# A minibinder for a Ruminococcus peptidase domain

A lysine flanked by a histidine and an aspartate sits in a loop at one side of this binding site, which extends across neighboring strands to a helix. The target is a Peptidase S24/S26A/S26B/S26C domain-containing protein from Ruminococcus, and the binder has 70 residues.

Target sequence: MNKPEDIIAKYGFYSAPVHGTSMYPLLIDHKDSVYITFPTKLKKYDVVLFRRNTNQLVLHRILKIKGSKVTMCGDNEFQKEVIDKSQIIGKMSEFSHNNKITKVTSLKFNLYSRFFCLSFPTKKFLFSIIRIHNRFKRKFNPK

Starting binder: MKEKLLKRLKKALKKYYGPDYDPRGMLYPFKKFKKRPKGGPFLFEDKNGNNFVIASYKDLEKFIEYLEKQ

Modelled complex:
Amino acid sequence: MNKPEDIIAKYGFYSAPVHGTSMYPLLIDHKDSVYITFPTKLKKYDVVLFRRNTNQLVLHRILKIKGSKVTMCGDNEFQKEVIDKSQIIGKMSEFSHNNKITKVTSLKFNLYSRFFCLSFPTKKFLFSIIRIHNRFKRKFNPK
Amino acid sequence: MKEKLLKRLKKALKKYYGPDYDPRGMLYPFKKFKKRPKGGPFLFEDKNGNNFVIASYKDLEKFIEYLEKQ
């Protein structure tokens, strides 16, 4: 019995390392961890853990809620996915980056969420700035 | 001792995944075990799809032993 929903039911939360790049630049593959709790009081821009019909677990952002239907998209993606609200098994409450914990109630997180995820054209523009910045900073890990 | 276990975990992770593996996401939650707020259950899936729930130092030691045998 190691399903995330059972762990949340038993402990009220769990933490796990980030795998994949779908929530970049918010969450960095390998380097970051997320804290997942009960999926209550869901709203636009929440980052949630849901289970696809293929049984795959995915951590993406809510872009729209309409009745029982929820529109999802990763921060690093430009493809929307509509799911049923019942497929949501957890909500990110906090994440850690460089030994710093950020709560999803923080001003910085909420400003990022609204500006970065305002629209796909806006996100494309912001990614172009990120690519230019990374090139000049040379913080890009060689190889 | 906690520091010895974390050092051992880091070594085991790099052996299991390779020397270029960045263990920061895995190590940070366990650095907080003594400090209450975020040392709770940690969920990890290995290369083979095996799931581990690590909620104590005993669980952590078992997980480290598992990695070391792989």
């Amino acid at each position: 019995m190691n399903k995330p929903e059972d762990i949340i039911a038993k402990y009220g939360f769990y933490s796990a390392p980030v795998h994949g790049t779908s929530m970049y630049p918010l969450l960095i593959d390998h380097k970051d961890s997320v804290y997942i709790t009960f999926p209550t009081k869901l709203k636009k821009y929440d980052v949630v853990l849901f289970r696809r019909n293929t049984n795959q677990l995915v951590l993406h952002r809510i872009l729209k809620i309409k009745g029982s239907k929820v529109t999802m998209c990763g921060d690093n993606e430009f493809q929307k996915e509509v799911i049923d609200k019942s497929q949501i098994i957890g909500k990110m409450s906090e994440f850690s980056h460089n030994n710093k914990i950020t709560k999803v109630t923080s001003l910085k997180f909420n400003l990022y969420s609204r500006f970065f995820c305002l629209s796909f054209p806006t996100k494309k523009f912001l990614f172009s700035i990120i690519r230019i910045h990374n090139r000049f900073k040379r913080k890009f890990n060689p190889k | 001792m906690k520091e010895k276990l974390l050092k051992r975990l880091k070594k085991a992770l790099k052996k299991y995944y390779g020397p270029d593996y960045d263990p920061r996401g895995m190590l940070y939650p366990f650095k907080k075990f003594k400090k209450r707020p975020k040392g709770g259950p940690f969920l990890f899936e290995d290369k083979n799809g095996n799931n581990f729930v690590i909620a104590s130092y005993k669980d952590l030691e078992k997980f480290i032993e598992y990695l070391e045998k792989q």

All structures and binding changes here come from a computational model, not from measurement. Each design is compared with its parent, the best design so far. Substitutions are always in the binder and come in groups, so individual effects can only be inferred.

## Design 1: Tyr22, Met42, Val43, Gln55

Tyrosine goes in place of Asp22, beside target Lys31, and glutamine in place of Ala55, against target Tyr11. In the binder's first strand, methionine replaces Phe42, which covers target Ser15 to Pro17, and valine replaces Leu43, which touches target Pro4 and Tyr14.

The design is predicted to bind worse. Its pose is uncertain, though the shorter valine may leave a nonpolar patch underfilled.

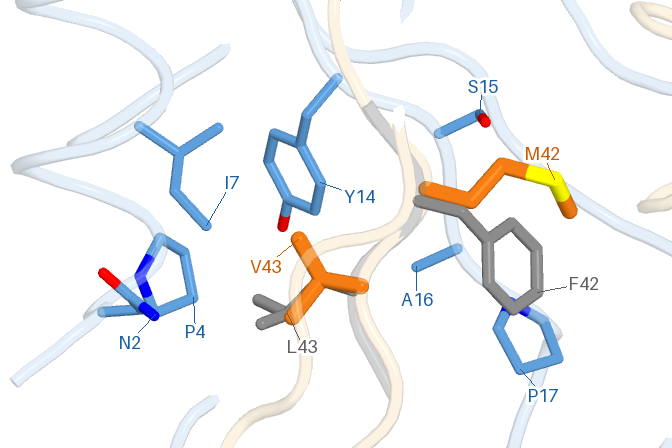
Val43 and Met42 near target Pro4, Tyr14 and Pro17, with old side chains gray, new ones orange and target residues blue. Only one of the repeated predictions is pictured each time, with dashes for its possible hydrogen bonds; the description keeps to bonds found in a majority of the models.

## Design 2: Trp28, Phe41, Gly55

Tryptophan in place of Tyr28 enlarges a helix residue lying on target Ser96, Asn99 and Ile101. Phenylalanine replaces Pro41, a loop residue against target Ile7, Tyr11, Phe13 and Tyr14, and glycine replaces Ala55, beside target Tyr11.

The set is predicted to be tolerated, without gain, and is not kept. No reliable pose shows how the larger rings fit.

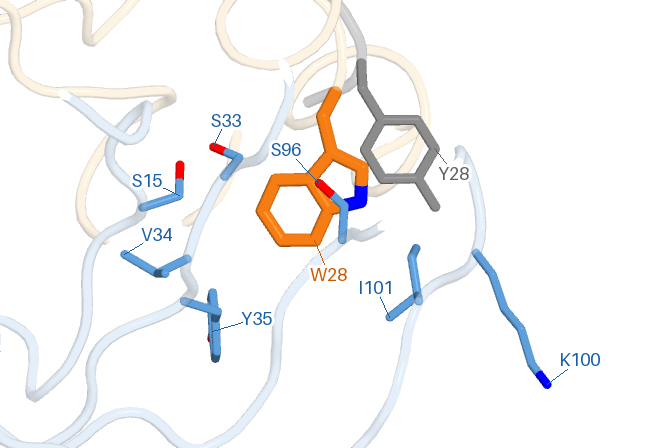
Trp28 with target Tyr35, Ser96 and Ile101.

## Design 3: Thr38, Tyr42, Asn44

Threonine goes in place of Lys38, which has no lasting target contact. Tyrosine replaces Phe42 and asparagine replaces Phe44, both of which touch target Pro17.

This design ranks about level with the parent, which stays. The pose is unsettled, but neither phenylalanine appears indispensable here.

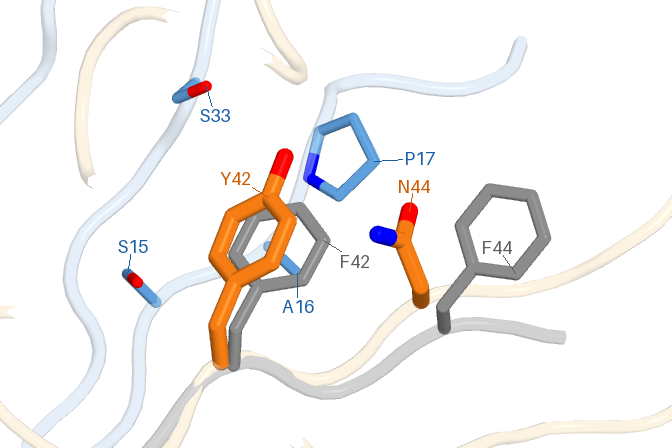
Tyr42 and Asn44 near target Ser15, Ala16 and Pro17.

## Design 4: Ile22, Phe28, Leu55

Isoleucine in place of Asp22 removes a negative charge beside target Lys31. Phenylalanine replaces Tyr28, which hydrogen-bonds to the target's Asn99 backbone, and leucine replaces Ala55 against target Tyr11.

Together they are expected to reduce affinity. The model finds no dependable pose, but as in design 1, losing the aspartate or crowding position 55 could be responsible.

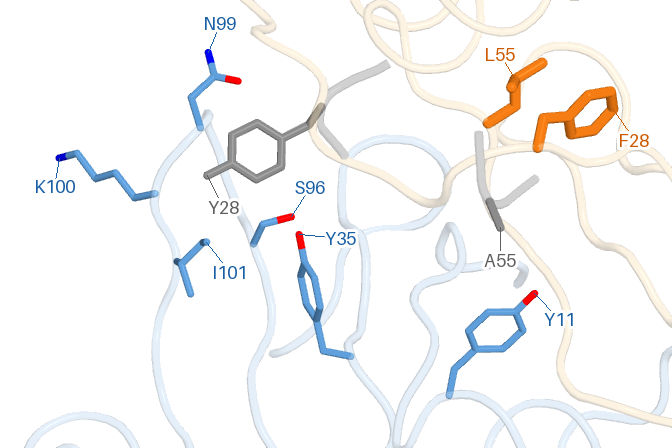
Phe28 and Leu55, overlaid on the parent's pose, near target Tyr11, Asn99 and Ile101.

## Design 5: His24, Arg41, His42, Tyr44

Histidine goes in place of Arg24, whose positive charge lies close to target Lys31. Arginine replaces Pro41 at the target's aromatic patch, while histidine replaces Phe42 and tyrosine replaces Phe44, both beside target Pro17.

The combination is predicted to destabilize the complex. Its placement is unclear, although a charged arginine may suit the aromatic patch less than a compact proline.

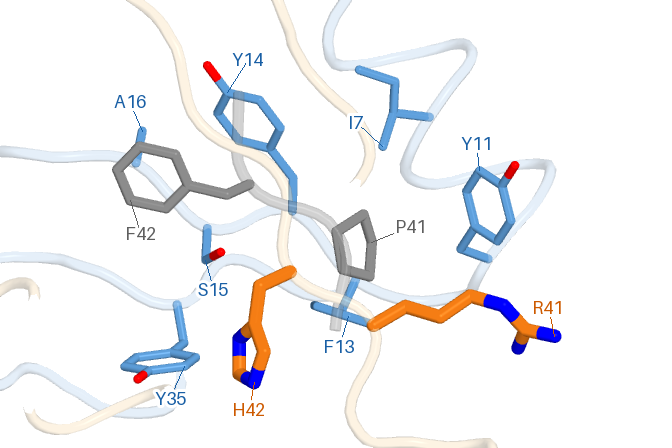
Arg41 and His42 near target Tyr11, Phe13, Tyr14 and Ser15.

## Design 6: Glu24, Glu26, Tyr42

Glutamate in place of Arg24 reverses the charge next to target Lys31. Another glutamate replaces Met26, which grazes target Pro17, and tyrosine replaces Phe42 over target Ser15 to Pro17.

The design ranks lower and has no trustworthy pose. Any attraction to the lysine may be outweighed by placing acids near the binder's own Asp22 and the target's nonpolar proline.

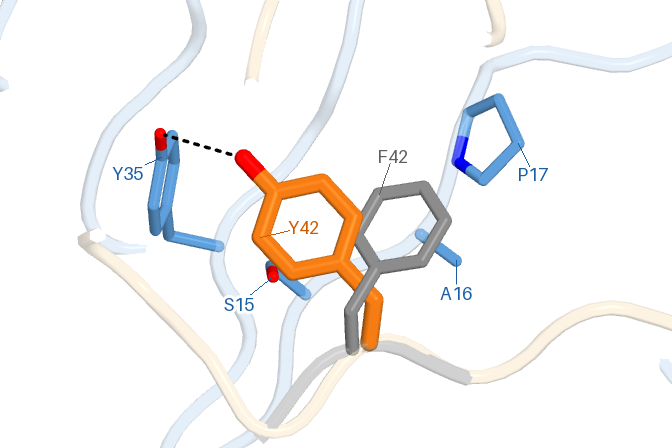
Tyr42 with target Ser15, Ala16 and Pro17.

## Design 7: Ala25, Phe28, Leu29, Pro39

Alanine goes in place of Gly25, whose backbone hydrogen-bonds to target His30 and Ser33. In the same helix, phenylalanine replaces Tyr28, on target Ser96, Asn99 and Ile101, and leucine replaces Pro29, on target Ser33. Proline replaces Gly39, which has no regular partner.

This design is predicted to bind better and becomes the parent. Ala25 keeps both hydrogen bonds and adds contact with target Pro17 and His30 to Asp32. Leu29 reaches target Ser15 to Pro17, while binder Met26 settles on that proline and Phe42 withdraws. Phe28 retains its packing without the hydrogen bond, and Pro39 stays clear. Fuller nonpolar packing probably explains the gain, perhaps helped by alanine and leucine favoring a helix.

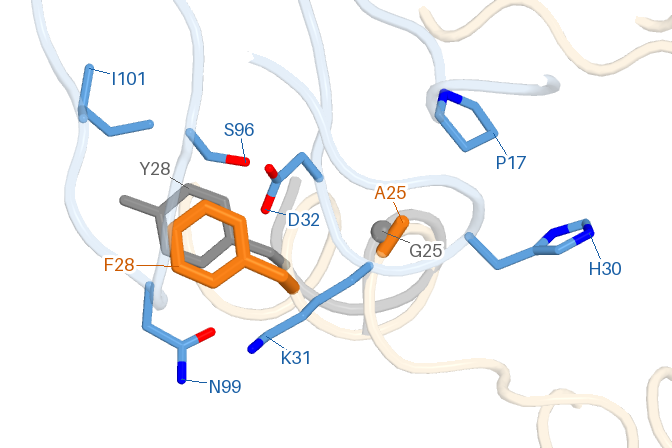
Ala25 and Phe28 with target Pro17, His30, Lys31, Asn99 and Ile101.

## Design 8: Gly25, Tyr28, Asp29, Glu34

Glycine returns in place of Ala25, against the target's His30 loop, and tyrosine in place of Phe28, by target Ile101. Aspartate replaces Leu29, which covers target Pro17, and glutamate replaces the noncontacting Lys34.

The changes are predicted to be damaging. Gly25 loses its hydrogen bonds and most packing, and Tyr28 loses target Ser96. Asp29 hydrogen-bonds to target Ser33 and Tyr35, but apparently this cannot repay the lost contacts.

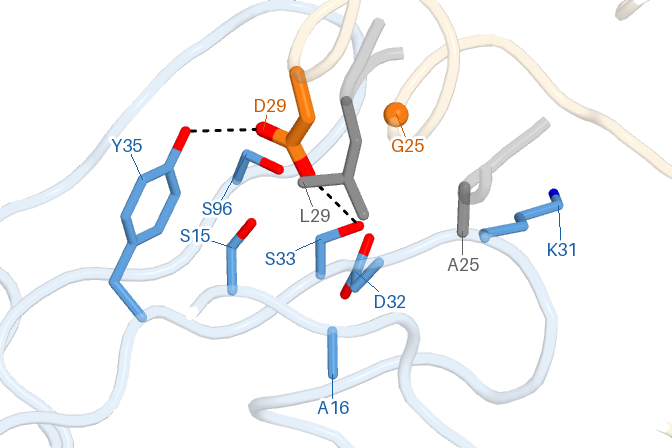
Asp29 and Gly25 near target Lys31, Ser33 and Tyr35.

## Design 9: Tyr28, Met33, Ala41, Gln51

Tyrosine goes in place of Phe28, by target Ile101, and methionine in place of Phe33, which makes no persistent target contact. Alanine replaces Pro41 at the target's aromatic patch, and glutamine replaces Asn51, which hydrogen-bonds to the target's Asn2 backbone.

Affinity is expected to fall. No pose is reliable, but alanine offers less surface and rigidity than proline, which may matter.

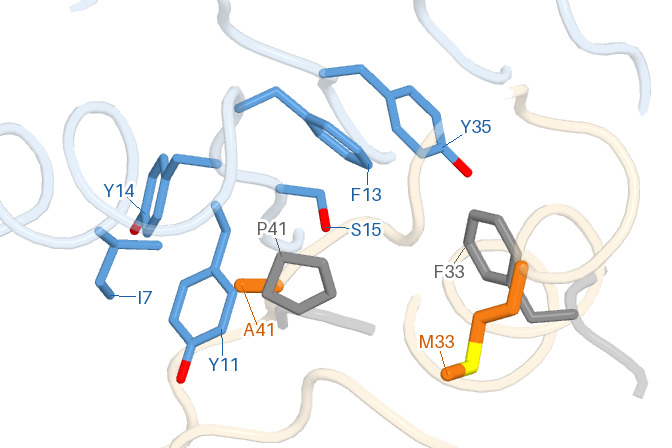
Ala41 and Met33 near target Tyr11, Phe13, Tyr14 and Tyr35.

## Design 10: Gln21, Leu28, Leu41

Glutamine goes in place of Tyr21, which brushes target His30. Leucines replace Phe28, on target Ser96, Asn99 and Ile101, and Pro41, on target Tyr11, Phe13 and Tyr14.

The design ranks far lower, with its placement unresolved. Greasiness alone may not be enough where a ring supplies shape.

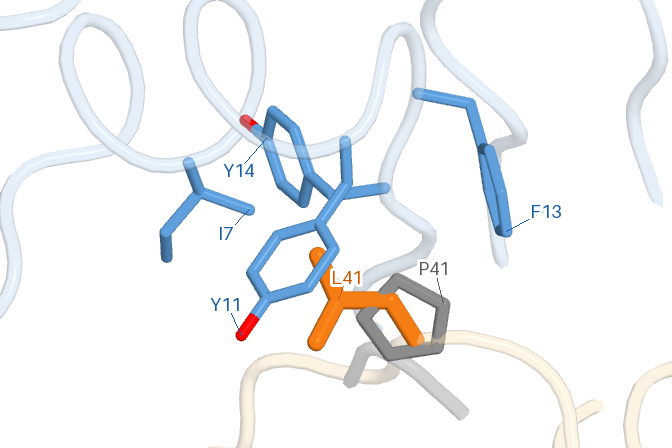
Leu41 with target Ile7, Tyr11, Phe13 and Tyr14.

## Design 11: Thr24, His26, Arg32

Threonine goes in place of Arg24, beside target Lys31, and histidine in place of Met26, on target Pro17. Arginine replaces Lys32, which touches target Ile101.

These substitutions are predicted to be highly advantageous, and the design is the new parent. Thr24 still touches the lysine without repelling it, and binder Asp22 now forms a salt bridge with that lysine and contacts target His30. His26 stays on the proline. Arg32 adds packing on target Tyr35 and a salt bridge with target Glu94. Better charge pairing at both ends of the helix is the likely reason.

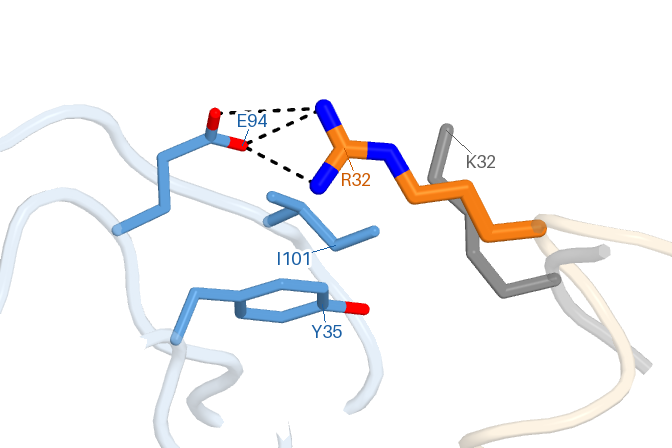
Arg32 with target Tyr35, Glu94 and Ile101.

## Design 12: Trp28, Ile42, Ile43, His52

Tryptophan goes in place of Phe28, by target Ile101. Isoleucines replace Phe42, now only grazing target Ser15, and Leu43, on target Pro4, Ile7 and Tyr14. Histidine replaces Phe52, which skims target Asn2.

The design is predicted to bind much worse. The isoleucines keep the old contacts, and His52 has none. Trp28 spreads onto target Ser33 and Tyr35, while binder Arg32 loses all its partners. Tolerated in design 2, the larger ring may now displace the arginine.

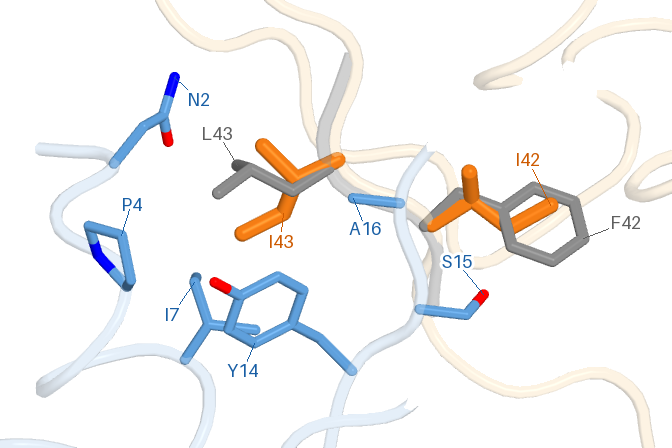
Ile43 and Ile42 near target Pro4, Ile7, Tyr14 and Ser15.

## Design 13: Ile28, Gln32, His41, Asp45

Isoleucine goes in place of Phe28, by target Ile101, and glutamine in place of Arg32, the partner of target Glu94. Histidine replaces Pro41 at the aromatic patch, and aspartate replaces Glu45, in faint contact with target His19.

A large loss of affinity is expected. The pose is uncertain, but neutral glutamine cannot form the salt bridge, which plausibly contributes.

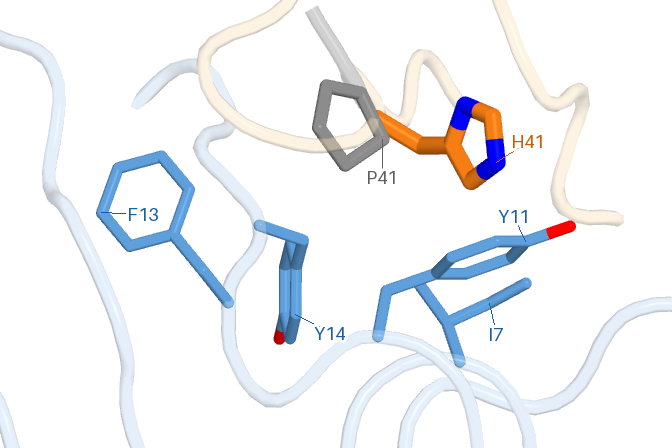
His41 with target Ile7, Tyr11, Phe13 and Tyr14.

## Design 14: Arg24, Ala26, Tyr28, Ile42

Arginine returns in place of Thr24, beside target Lys31, and alanine replaces His26, on target Pro17. Tyrosine replaces Phe28, by target Ile101, and isoleucine replaces Phe42, at the edge of target Ser15.

The set is predicted to destabilize the complex greatly. Arg24 brings back the like-charge pairing, Ala26 hardly reaches the proline, and Tyr28 leaves target Ile101. Binder Asp22 and Arg32 both lose their salt bridges, probably undoing the gain of design 11.

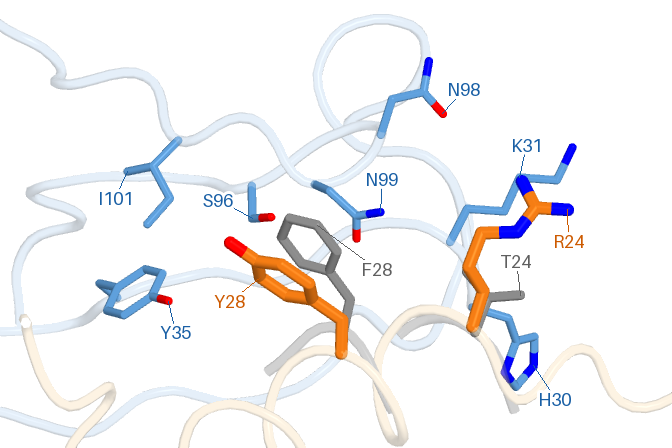
Tyr28 and Arg24 near target His30, Lys31, Ser96 and Asn99.

## Design 15: Tyr28, Asn42, His43, Ala53

Tyrosine goes in place of Phe28, by target Ile101, and asparagine in place of Phe42, near target Ser15. Histidine replaces Leu43, on target Pro4, Ile7 and Tyr14, and alanine replaces Val53, on target Asn2 and Ile7.

This design ranks far lower. The new residues keep their partners, and Asn42 adds a hydrogen bond to target Ser15, but binder Arg32 leaves target Tyr35 and Glu94. That loss, with less nonpolar bulk around target Ile7, may explain the drop.

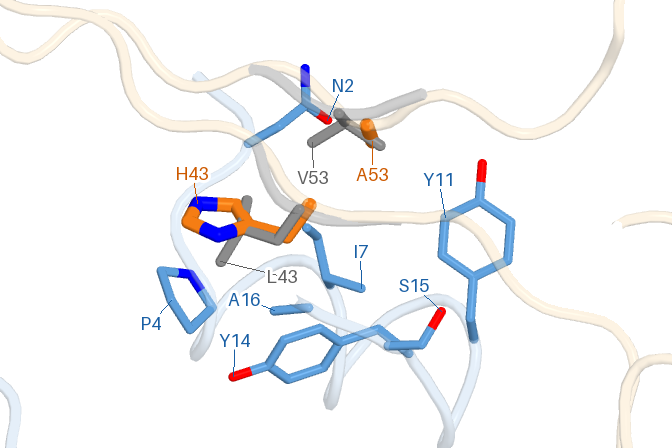
His43 and Ala53 near target Asn2, Pro4, Ile7 and Tyr14.

## Design 16: Leu38, Glu50, Glu62

Leucine goes in place of Lys38, and glutamates replace Asn50 and Lys62. None of the old residues holds a steady contact with the target.

The design is predicted to bind worse. The new residues also stay clear, and binder Leu43 slips off target Ile7, but the contacts do not show why.

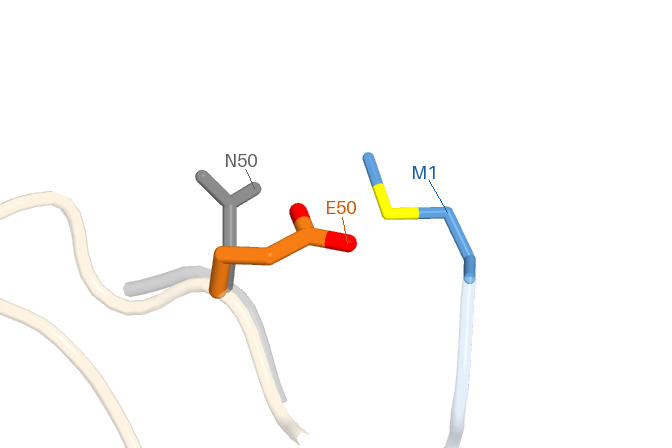
Glu50 with target Met1.

## What this target wants from a binder

Design 11 is the best overall and ranks far higher than the start. It carries Thr24, Ala25, His26, Phe28, Leu29, Arg32 and Pro39, and its modelled interface is confident.

Final binder: MKEKLLKRLKKALKKYYGPDYDPTAHLFLFKRFKKRPKPGPFLFEDKNGNNFVIASYKDLEKFIEYLEKQ

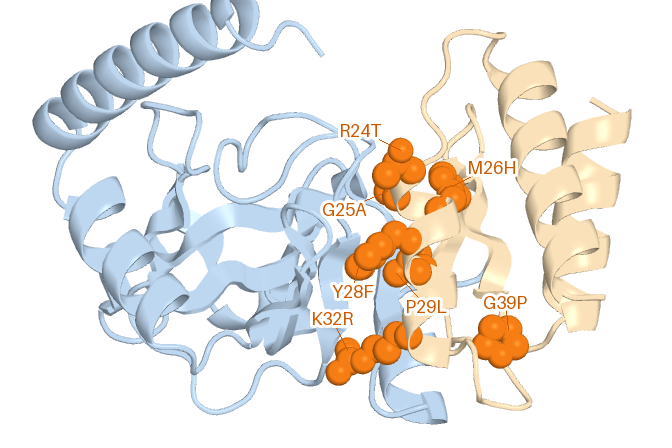
The final complex, with the target pale blue, the binder pale orange and side chains that differ from the start as orange spheres.

The predictions favor a helix with complementary charges at either end: Asp22 for target Lys31, a neutral residue such as Thr24 alongside, and Arg32 for target Glu94. Between them, they favor a small Ala25 against the target's His30 loop, His26 and Leu29 covering target Pro17, and Phe28 on target Ser96, Asn99 and Ile101.

They also favor keeping Pro41 against the target's aromatic patch and nonpolar Leu43 and Val53 near target Ile7. Binder residues 41 and 43 both form backbone hydrogen bonds with target Ser15.

The predictions argue against arginine at binder position 24, aspartate at 29, and replacing Pro41. Once Phe28 is in place, every design that changes it ranks lower, though always alongside other substitutions. Extra bulk or a new hydrogen bond appears a poor trade when it costs a salt bridge or established packing.